Side-chain replacements in a minibinder against a Chloroflexota protein

The target was a pyridoxamine 5'-phosphate oxidase N-terminal domain-containing protein from unclassified Chloroflexota.

Target sequence: MPALPCDPAGATLSTAQRRFLVDARRAILATIDDRGWPRPVPICYVLLGEDRPVLWTPIDEKPKRVHDPMHLARIRDISSRPAVAVLVDRWSEDWSELAWLRLHGRARVLPQPAGDVLEALRDKYSQYREHRLEARPIIRIELERVTSWGRLA

Starting binder sequence: SEEEEKEAQKKFNEYMREVEKFMEEFEEEGEEEISEELLQVIIMAYNMRIEGKVFELYKIIDKIIEALKKRDIEKAKELIKEFKEKVKKLEQ

The predicted pose of the binder on its target:
């Protein structure tokens, strides 16, 4: 079953696409580094908004007191090259159950999450209630194209 | 303008290099919070480039960085407070 193409005027998620994206727990975010290479990393995220959905992903994964270059790399990538991709997939040895969804969008780094975004993250990932996300950067991704394939439902 | 955006991005890249150095330096001493605060204000200033207000904010960031180079954490905190007050006024 073919995936629906993303329209140029903005991303519209079908009901199946939205459910697949909302229900998934992990995605891969790809940014573009200063040499033009893709930099894929796993992320947690939430999707907010009905007509113009926005994907939110925090940068803070496991900061104790050790510097982590991966945190700053995403900030540098996005600030210079805001085009990003996000991939969510379902693997199965029963290939009739395979599915994936890919988002193309433009990202912006914000200095901290707004309260509703923070609560949505903590509702989806209870582990984030133990993280100090309030004072840390977050990535806002405005969706421009959605492509999907396979059994989303 | 396009030239102003390029200059703002060049300064942003310079500030990010300074933040990376400070995070390494202050992490070893258990003072990483100040480096995270600097990162926040750098992001806040850069995001104001669309509104043409970034260079006013960069002047304060330069002072914060100079204070941190001298290990004057209390001065850096005072300047961060001043920065945030300035942002509130510019957003009015």
């Amino acid at each position: 079953m073919p995936a629906l193409p993303c329209d140029p005027a903005g991303a519209t998620l079908s009901t199946a696409q939205r459910r697949f994206l909302v229900d998934a727990r992990r995605a891969i975010l790809a940014t573009i580094d200063d040499r033009g290479w893709p930099r894929p990393v796993p992320i947690c995220y939430v999707l907010l908004g009905e007509d113009r959905p926005v994907l939110w992903t925090p940068i803070d994964e496991k900061p104790k007191r050790v510097h982590d270059p991966m945190h700053l790399a995403r900030i540098r990538d996005i600030s210079s090259r805001p085009a990003v991709a996000v991939l969510v997939d379902r693997w199965s040895e029963d290939w009739s159950e395979l599915a994936w969804l890919r988002l193309h969008g433009r990202a912006r780094v914000l200095p901290q999450p707004a309260g509703d975004v923070l609560e949505a993250l903590r509702d989806k990932y209870s582990q984030y209630r133990e993280h100090r996300l309030e004072a840390r950067p977050i990535i806002r991704i405005e969706l421009e194209r959605v492509t999907s394939w396979g059994r989303l439902a | 303008s396009e030239e102003e955006e390029k200059e703002a991005q060049k300064k942003f890249n310079e500030y990010m290099r300074e933040v990376e150095k400070f995070m390494e330096e202050f992490e070893e001493e258990g003072e990483e919070e100040i480096s995270e605060e600097l990162l926040q204000v750098i992001i806040m200033a850069y995001n104001m480039r669309i509104e043409g207000k970034v260079f006013e904010l960069y002047k304060i960031i330069d002072k914060i960085i100079e204070a941190l180079k001298k290990r004057d954490i209390e001065k850096a905190k005072e300047l961060i407070k001043e920065f945030k007050e300035k942002v509130k006024k510019l957003e009015q």

All structures and binding effects described here were predicted by computation, and none was measured experimentally.

The first mutant, carrying Ile43→Val, Asn47→Tyr and Arg49→Leu, was predicted to be a far worse binder than the starting design, which remained the template. In the binder's second helix, Ile43 had rested against target Val109, Leu110, Pro111 and Pro137, and Asn47 had hydrogen-bonded to the backbone of target Val109, while Arg49 had no stable partner. The mutant could not be placed reliably on the target. A bulky tyrosine may have disrupted the backbone bond, but the three effects were not separated.

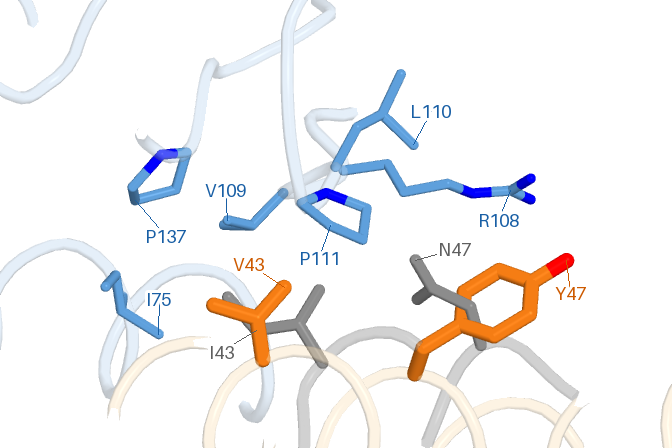
Ile43→Val and Asn47→Tyr near target Val109, Leu110 and Pro111, with old side chains gray, new ones orange and target residues blue. Throughout, dashed lines are the polar contacts of just the one model drawn; some don't hold up in repeat predictions, and the text doesn't count them.

Gly30→Arg and Glu32→Leu in the binder were expected to leave affinity about the same, and the template was kept. Loop position 30 made no lasting contact with either residue in place, and Glu32 had only grazed target Val66, so leucine gave up little. Binder Met23 lost its packing against target Leu72, and binder Glu36 its salt bridge to target Arg132, at no evident cost.

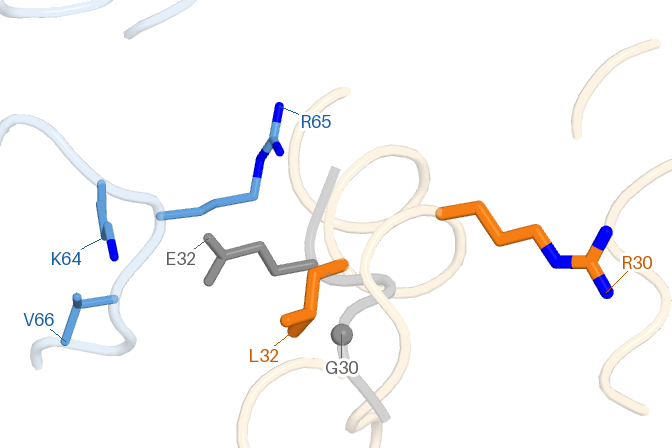
Gly30→Arg and Glu32→Leu with target Lys64, Arg65 and Val66.

Next came Asn47→His alone. Relative to the template, predicted affinity was greatly lowered. Asparagine had bonded to the backbone of target Val109, and with histidine no dependable binding arrangement emerged. Histidine can also form hydrogen bonds, so the site probably required the particular size and geometry of the small amide.

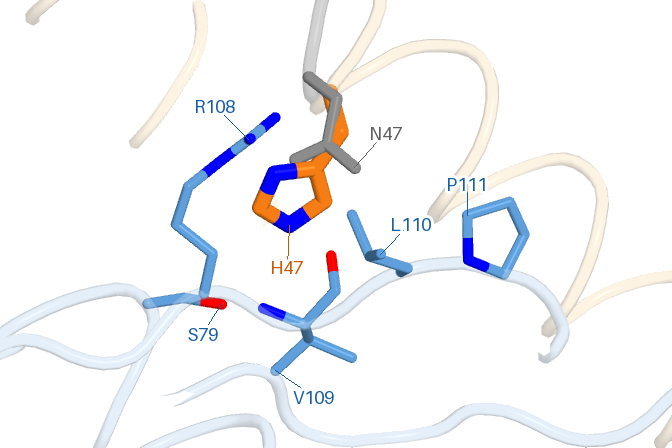
Asn47→His beside target Arg108, Val109 and Leu110.

The Gln9→Glu mutant was modelled as about as good a binder as the template and was not retained. Gln9, in the first helix, had hydrogen-bonded to target Ser80 and to the backbone of target Ser79. Glutamate kept the bond and packing at Ser80 but lost the backbone bond, as might happen when an amide donor is removed. That bond appeared dispensable.

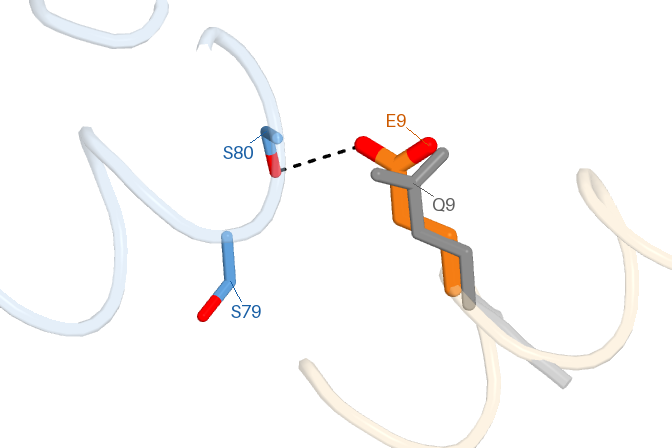
Gln9→Glu beside target Ser79 and Ser80.

Met23→Glu and Glu32→Asp were expected to raise affinity, and this mutant became the template. Met23, in the first helix, had lain against target His67 and Leu72. Glutamate instead hydrogen-bonded to target His71 and packed against both His71 and Leu72, while binder Val19 also gained contact with Leu72. Asp32 had no regular partner. Pairing a carboxylate with histidine was the likelier source of the gain, although neither replacement was tested alone.

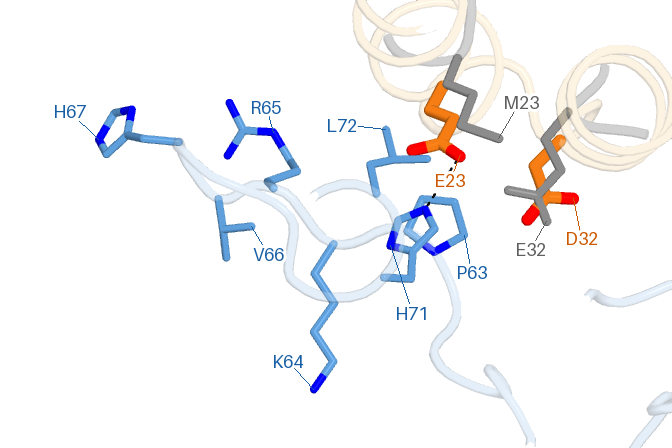
Met23→Glu and Glu32→Asp with target Val66, His67, His71 and Leu72.

With Ile43→Val and Ile50→Asn, computed affinity was neither clearly raised nor lowered, and the template stood. Valine, one carbon smaller than isoleucine, still met target Val109, Leu110 and Pro111 but no longer reached Pro137. Binder position 50 had no persistent contact before or after. Binder Gln40 gained packing against target Pro111, while binder Glu23 lost its packing against target His71.

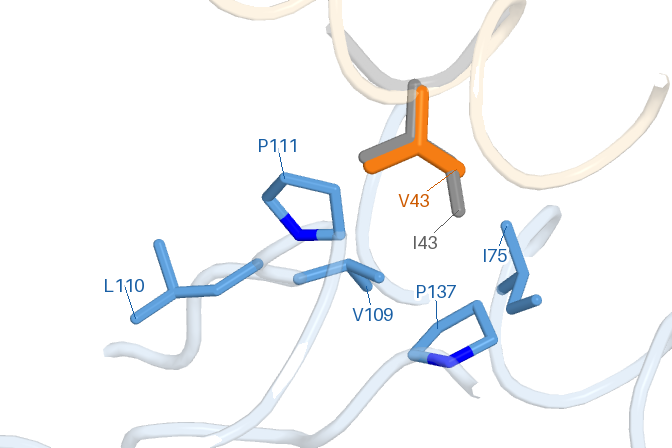
Ile43→Val among target Val109, Leu110, Pro111 and Pro137.

The mutant combining Phe12→Arg, Leu39→His and Asn47→Leu was predicted to bind far worse than the template, and its position on the target was uncertain. Phe12 had covered target Ile75 and Ser79, and Leu39 target Leu72 and Ile75, a largely nonpolar surface ill suited to more polar side chains. Leucine at 47 also lacked the amide that had bonded to target Val109. Any of these changes could have contributed.

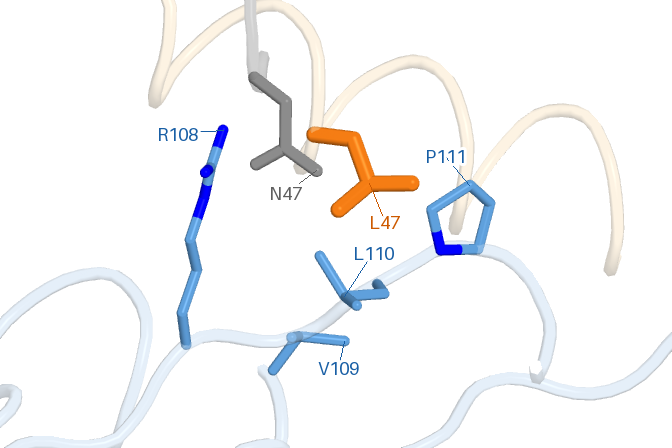
Asn47→Leu, overlaid on the template's pose, near target Arg108, Val109 and Leu110.

Glu2→Lys together with Asn47→His was expected to lower affinity sharply, and again no trustworthy complex was obtained. Glu2, at the start of the first helix, had not engaged the target. Since histidine at 47 had been damaging by itself, loss of the asparagine that bonded to target Val109 seemed explanation enough.

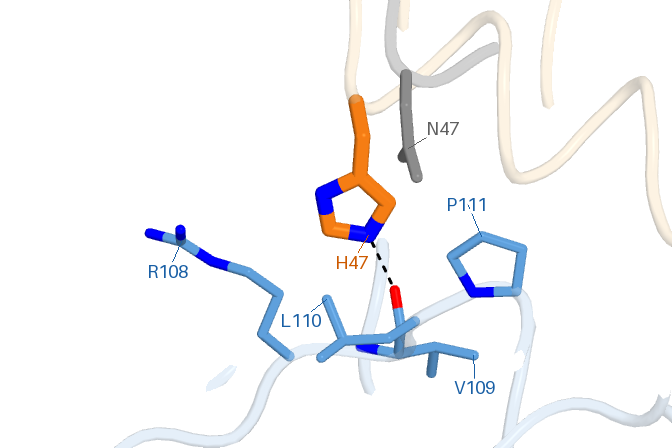
Asn47→His with target Arg108, Val109, Leu110 and Pro111.

Another mutant joined Glu23→Gln, Ile43→Val and Tyr46→Gln. Its predicted affinity fell far below the template's. Gln23 lost the bond to target His71 and only brushed His67 and Leu72. Tyr46, in the second helix, had packed against target Ser79 and bonded to its backbone, whereas glutamine scarcely reached it. Val43 again lost target Pro137, and a new bond from binder Asn47 to target Arg108 did not compensate. Valine had been tolerated earlier, which pointed to position 23, position 46 or both.

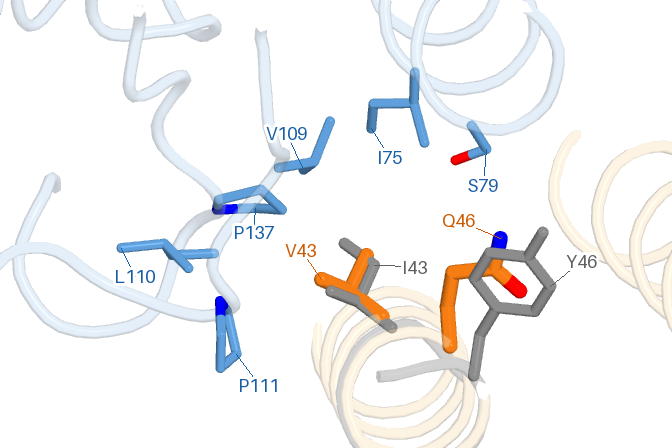
Ile43→Val and Tyr46→Gln with target Ile75, Ser79, Val109 and Pro137.

The Met16→Glu, Glu23→Arg and Glu33→Leu mutant was computed to be a much poorer binder than the template. Met16, in the first helix, had spanned target Leu72, Ile75 and Arg76, and glutamate kept only the latter two. Arg23 still bonded to target His71 but likewise left Leu72. Leu33 settled against target Arg132, which Glu33 had hardly touched, and binder Glu36 lost its salt bridge to that arginine. Reduced cover of Leu72 and poorer charge pairing were both plausible causes.

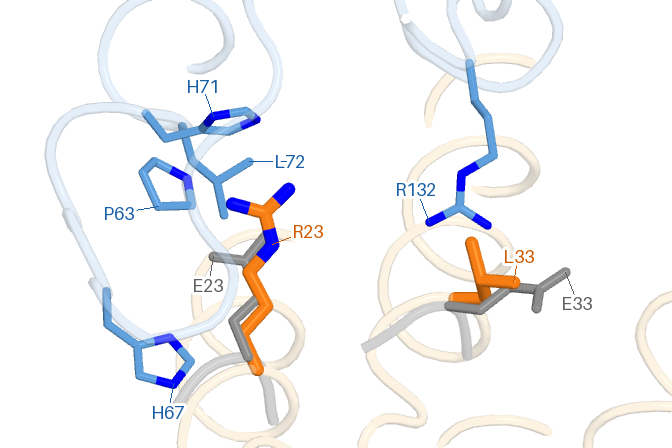
Glu23→Arg and Glu33→Leu with target His71, Leu72 and Arg132.

Leu57→Ile, in the binder's third helix, was expected to reduce affinity greatly. Neither side chain made a sustained contact with the target, and the one change at the interface, a new salt bridge from binder Glu51 to target Arg108, did not explain the result. The β-branched isoleucine may have disturbed the binder's own helical packing.

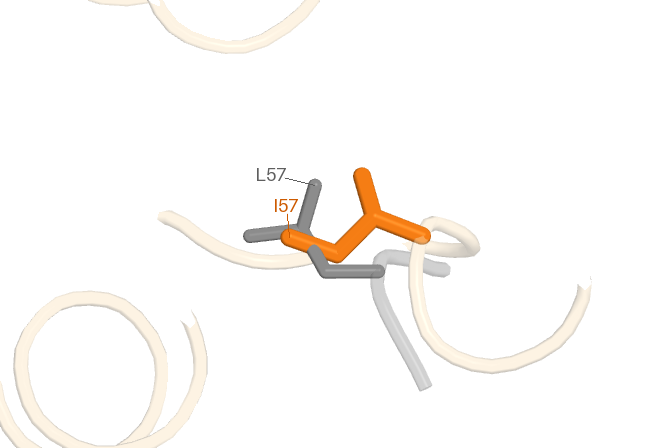
Leu57→Ile, with no target residue near enough to be drawn.

Ile50→Asn was then tried alone. Predicted affinity was raised, and the mutant became the template. Neither residue at this second-helix position held on to the target, and binder Glu23 lost its packing against target His71, so the contacts offered no reason for the gain. A polar side chain may simply have suited the local surroundings better.

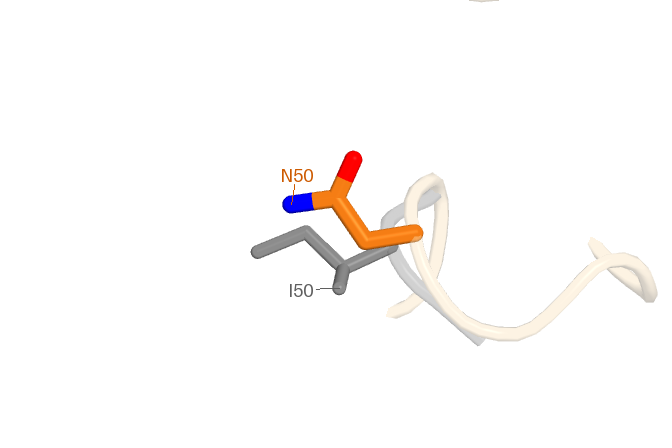
Ile50→Asn, with no target residue within drawing range.

The mutant bearing Val19→Ile, Ile43→Val and Asp62→Lys was predicted to be a better binder than the template and replaced it. The binder shifted on the target, and Val43 now met target Ile75 as well as Val109, Leu110, Pro111 and Pro137. Position 19 gave up target Leu72, and position 62, in the third helix, remained without a partner.

Along the binder's first helix, Glu23 regained packing against target His71, Glu27 bonded to that histidine and Glu24 reached target Leu72, while binder Gln9 and Phe12 released target Ser80 and Ser79, respectively. The benefit may have come from this reseating and could not be assigned to one replacement.

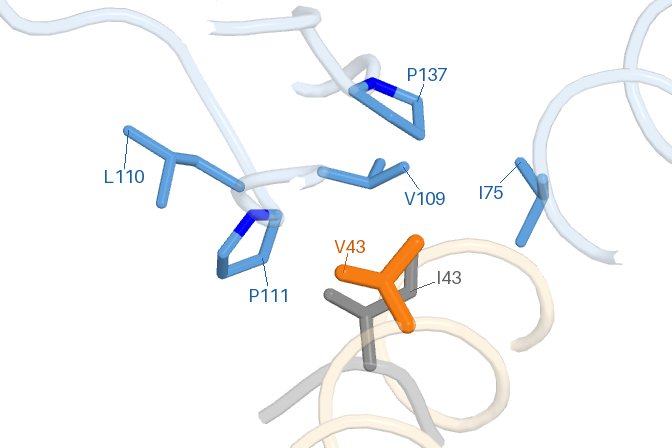
Ile43→Val with target Ile75, Val109, Leu110, Pro111 and Pro137.

Asn13→Lys and the reversion Ile19→Val were expected to leave affinity essentially intact, and they were not carried forward. Neither first-helix position engaged the target consistently, before or after. This suggested that isoleucine at 19 was not needed to maintain the preceding gain.

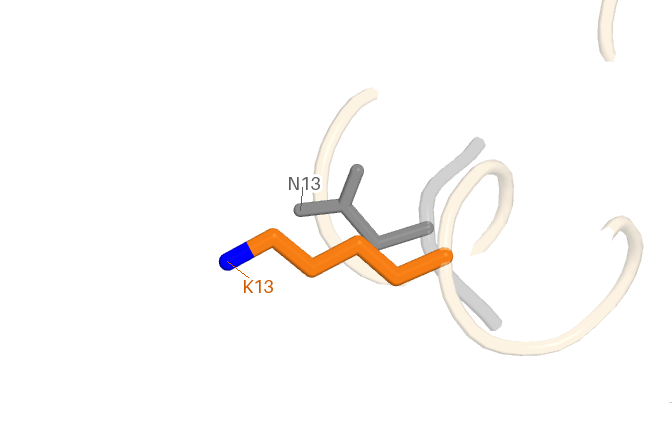
Asn13→Lys, with no target residue close enough to appear.

With Glu23→Val, Asn47→Ser and Asn50→Tyr, modelled affinity was lower than the template's. Valine could not hydrogen-bond to target His71, and the short serine lost the bond to target Val109, merely skimming Arg108. Asn50, which in this template bonded to the backbone of target Ser79, gave way to a tyrosine with no stable contact. Binder Arg17 took over from Tyr46 against target Arg76. Each replacement had removed a hydrogen bond, and any of those losses might have mattered.

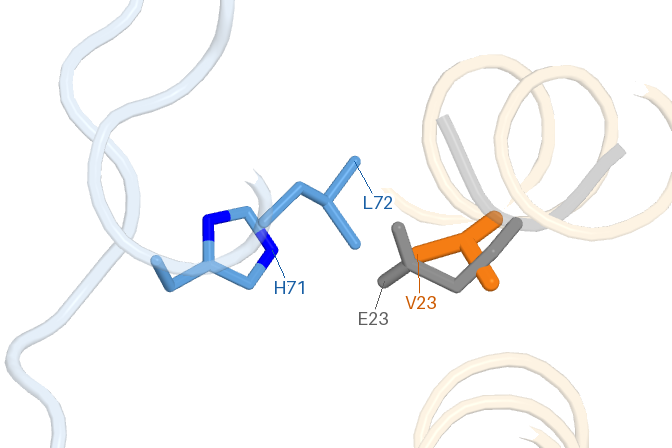
Glu23→Val beside target His71 and Leu72.

The Gln40→Lys, Val43→Asn and Arg49→Gly mutant was predicted to bind far more weakly than the template. Gln40 had rested on target Pro111 and bonded to the backbone of Ala135, but lysine made only glancing contacts. Asn43 bonded to the backbone of target Val109 yet abandoned the rest of the nonpolar patch, apparently a poor exchange. Glycine removed the bond that Arg49 now made to the backbone of target Ser79 and may also have loosened the helix. Binder Glu23, Met44 and Tyr46 each lost some packing as well.

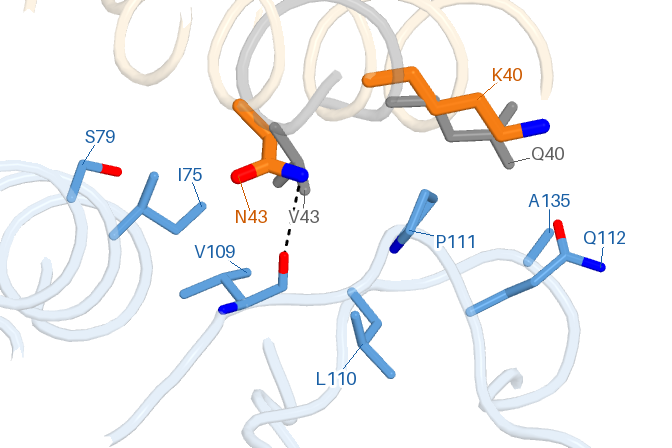
Gln40→Lys and Val43→Asn with target Ile75, Val109, Pro111 and Ala135.

Asn47→Val and Arg49→Met were expected to lower affinity severely. Both exchanged a hydrogen-bonding side chain for a nonpolar one, removing the bonds to the backbone of target Val109 and Ser79, respectively. Val47 was left at the fringe of Val109, and binder Gln40 lost its packing against target Pro111. The result fitted the earlier sensitivity of position 47, although position 49 may have shared in it.

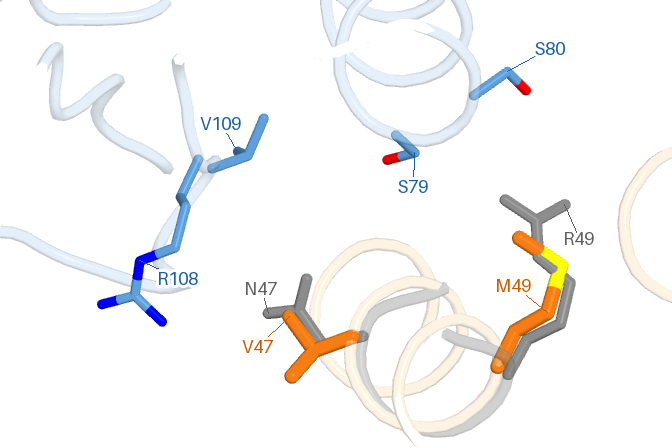
Asn47→Val and Arg49→Met with target Ser79, Ser80, Arg108 and Val109.

The best design overall carried Val19→Ile, Met23→Glu, Glu32→Asp, Ile43→Val, Ile50→Asn and Asp62→Lys, and was predicted to bind far better than the starting design, through a confidently modelled interface.

Final binder sequence: SEEEEKEAQKKFNEYMREIEKFEEEFEEEGEDEISEELLQVIVMAYNMRNEGKVFELYKIIKKIIEALKKRDIEKAKELIKEFKEKVKKLEQ

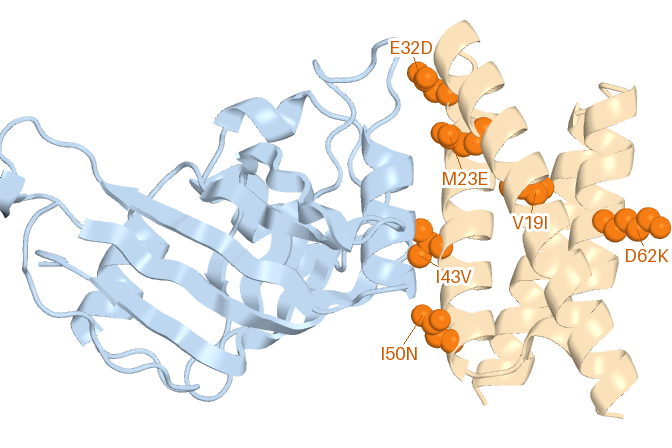
The whole final complex, with the target pale blue, the binder pale orange and side chains that differ from the start shown as orange spheres.

The predictions favored a second helix that combined nonpolar packing with hydrogen bonds to the target's backbone. The clearest preference was for binder Asn47 opposite target Val109, since every mutant with histidine, tyrosine, leucine, serine or valine there fared worse, though only histidine was tested alone. Binder position 43 suited valine or isoleucine against the patch around target Leu110 and Pro111, with binder Leu39, Met44 and Tyr46 extending the packing. In the best design, binder Gln40 bonded to the backbone of target Ala135, and binder Arg49 and Asn50 to that of target Ser79.

The predictions also favored acidic side chains around this core, with binder Glu23 and Glu27 at target His71, binder Glu20 at target Arg76 and binder Glu36 at target Arg132 and Arg136. They disfavored isoleucine in place of binder Leu57 and, on the evidence of combined replacements only, polar residues at binder positions 12, 16, 39 and 43, or the loss of Glu23, Tyr46 or Arg49.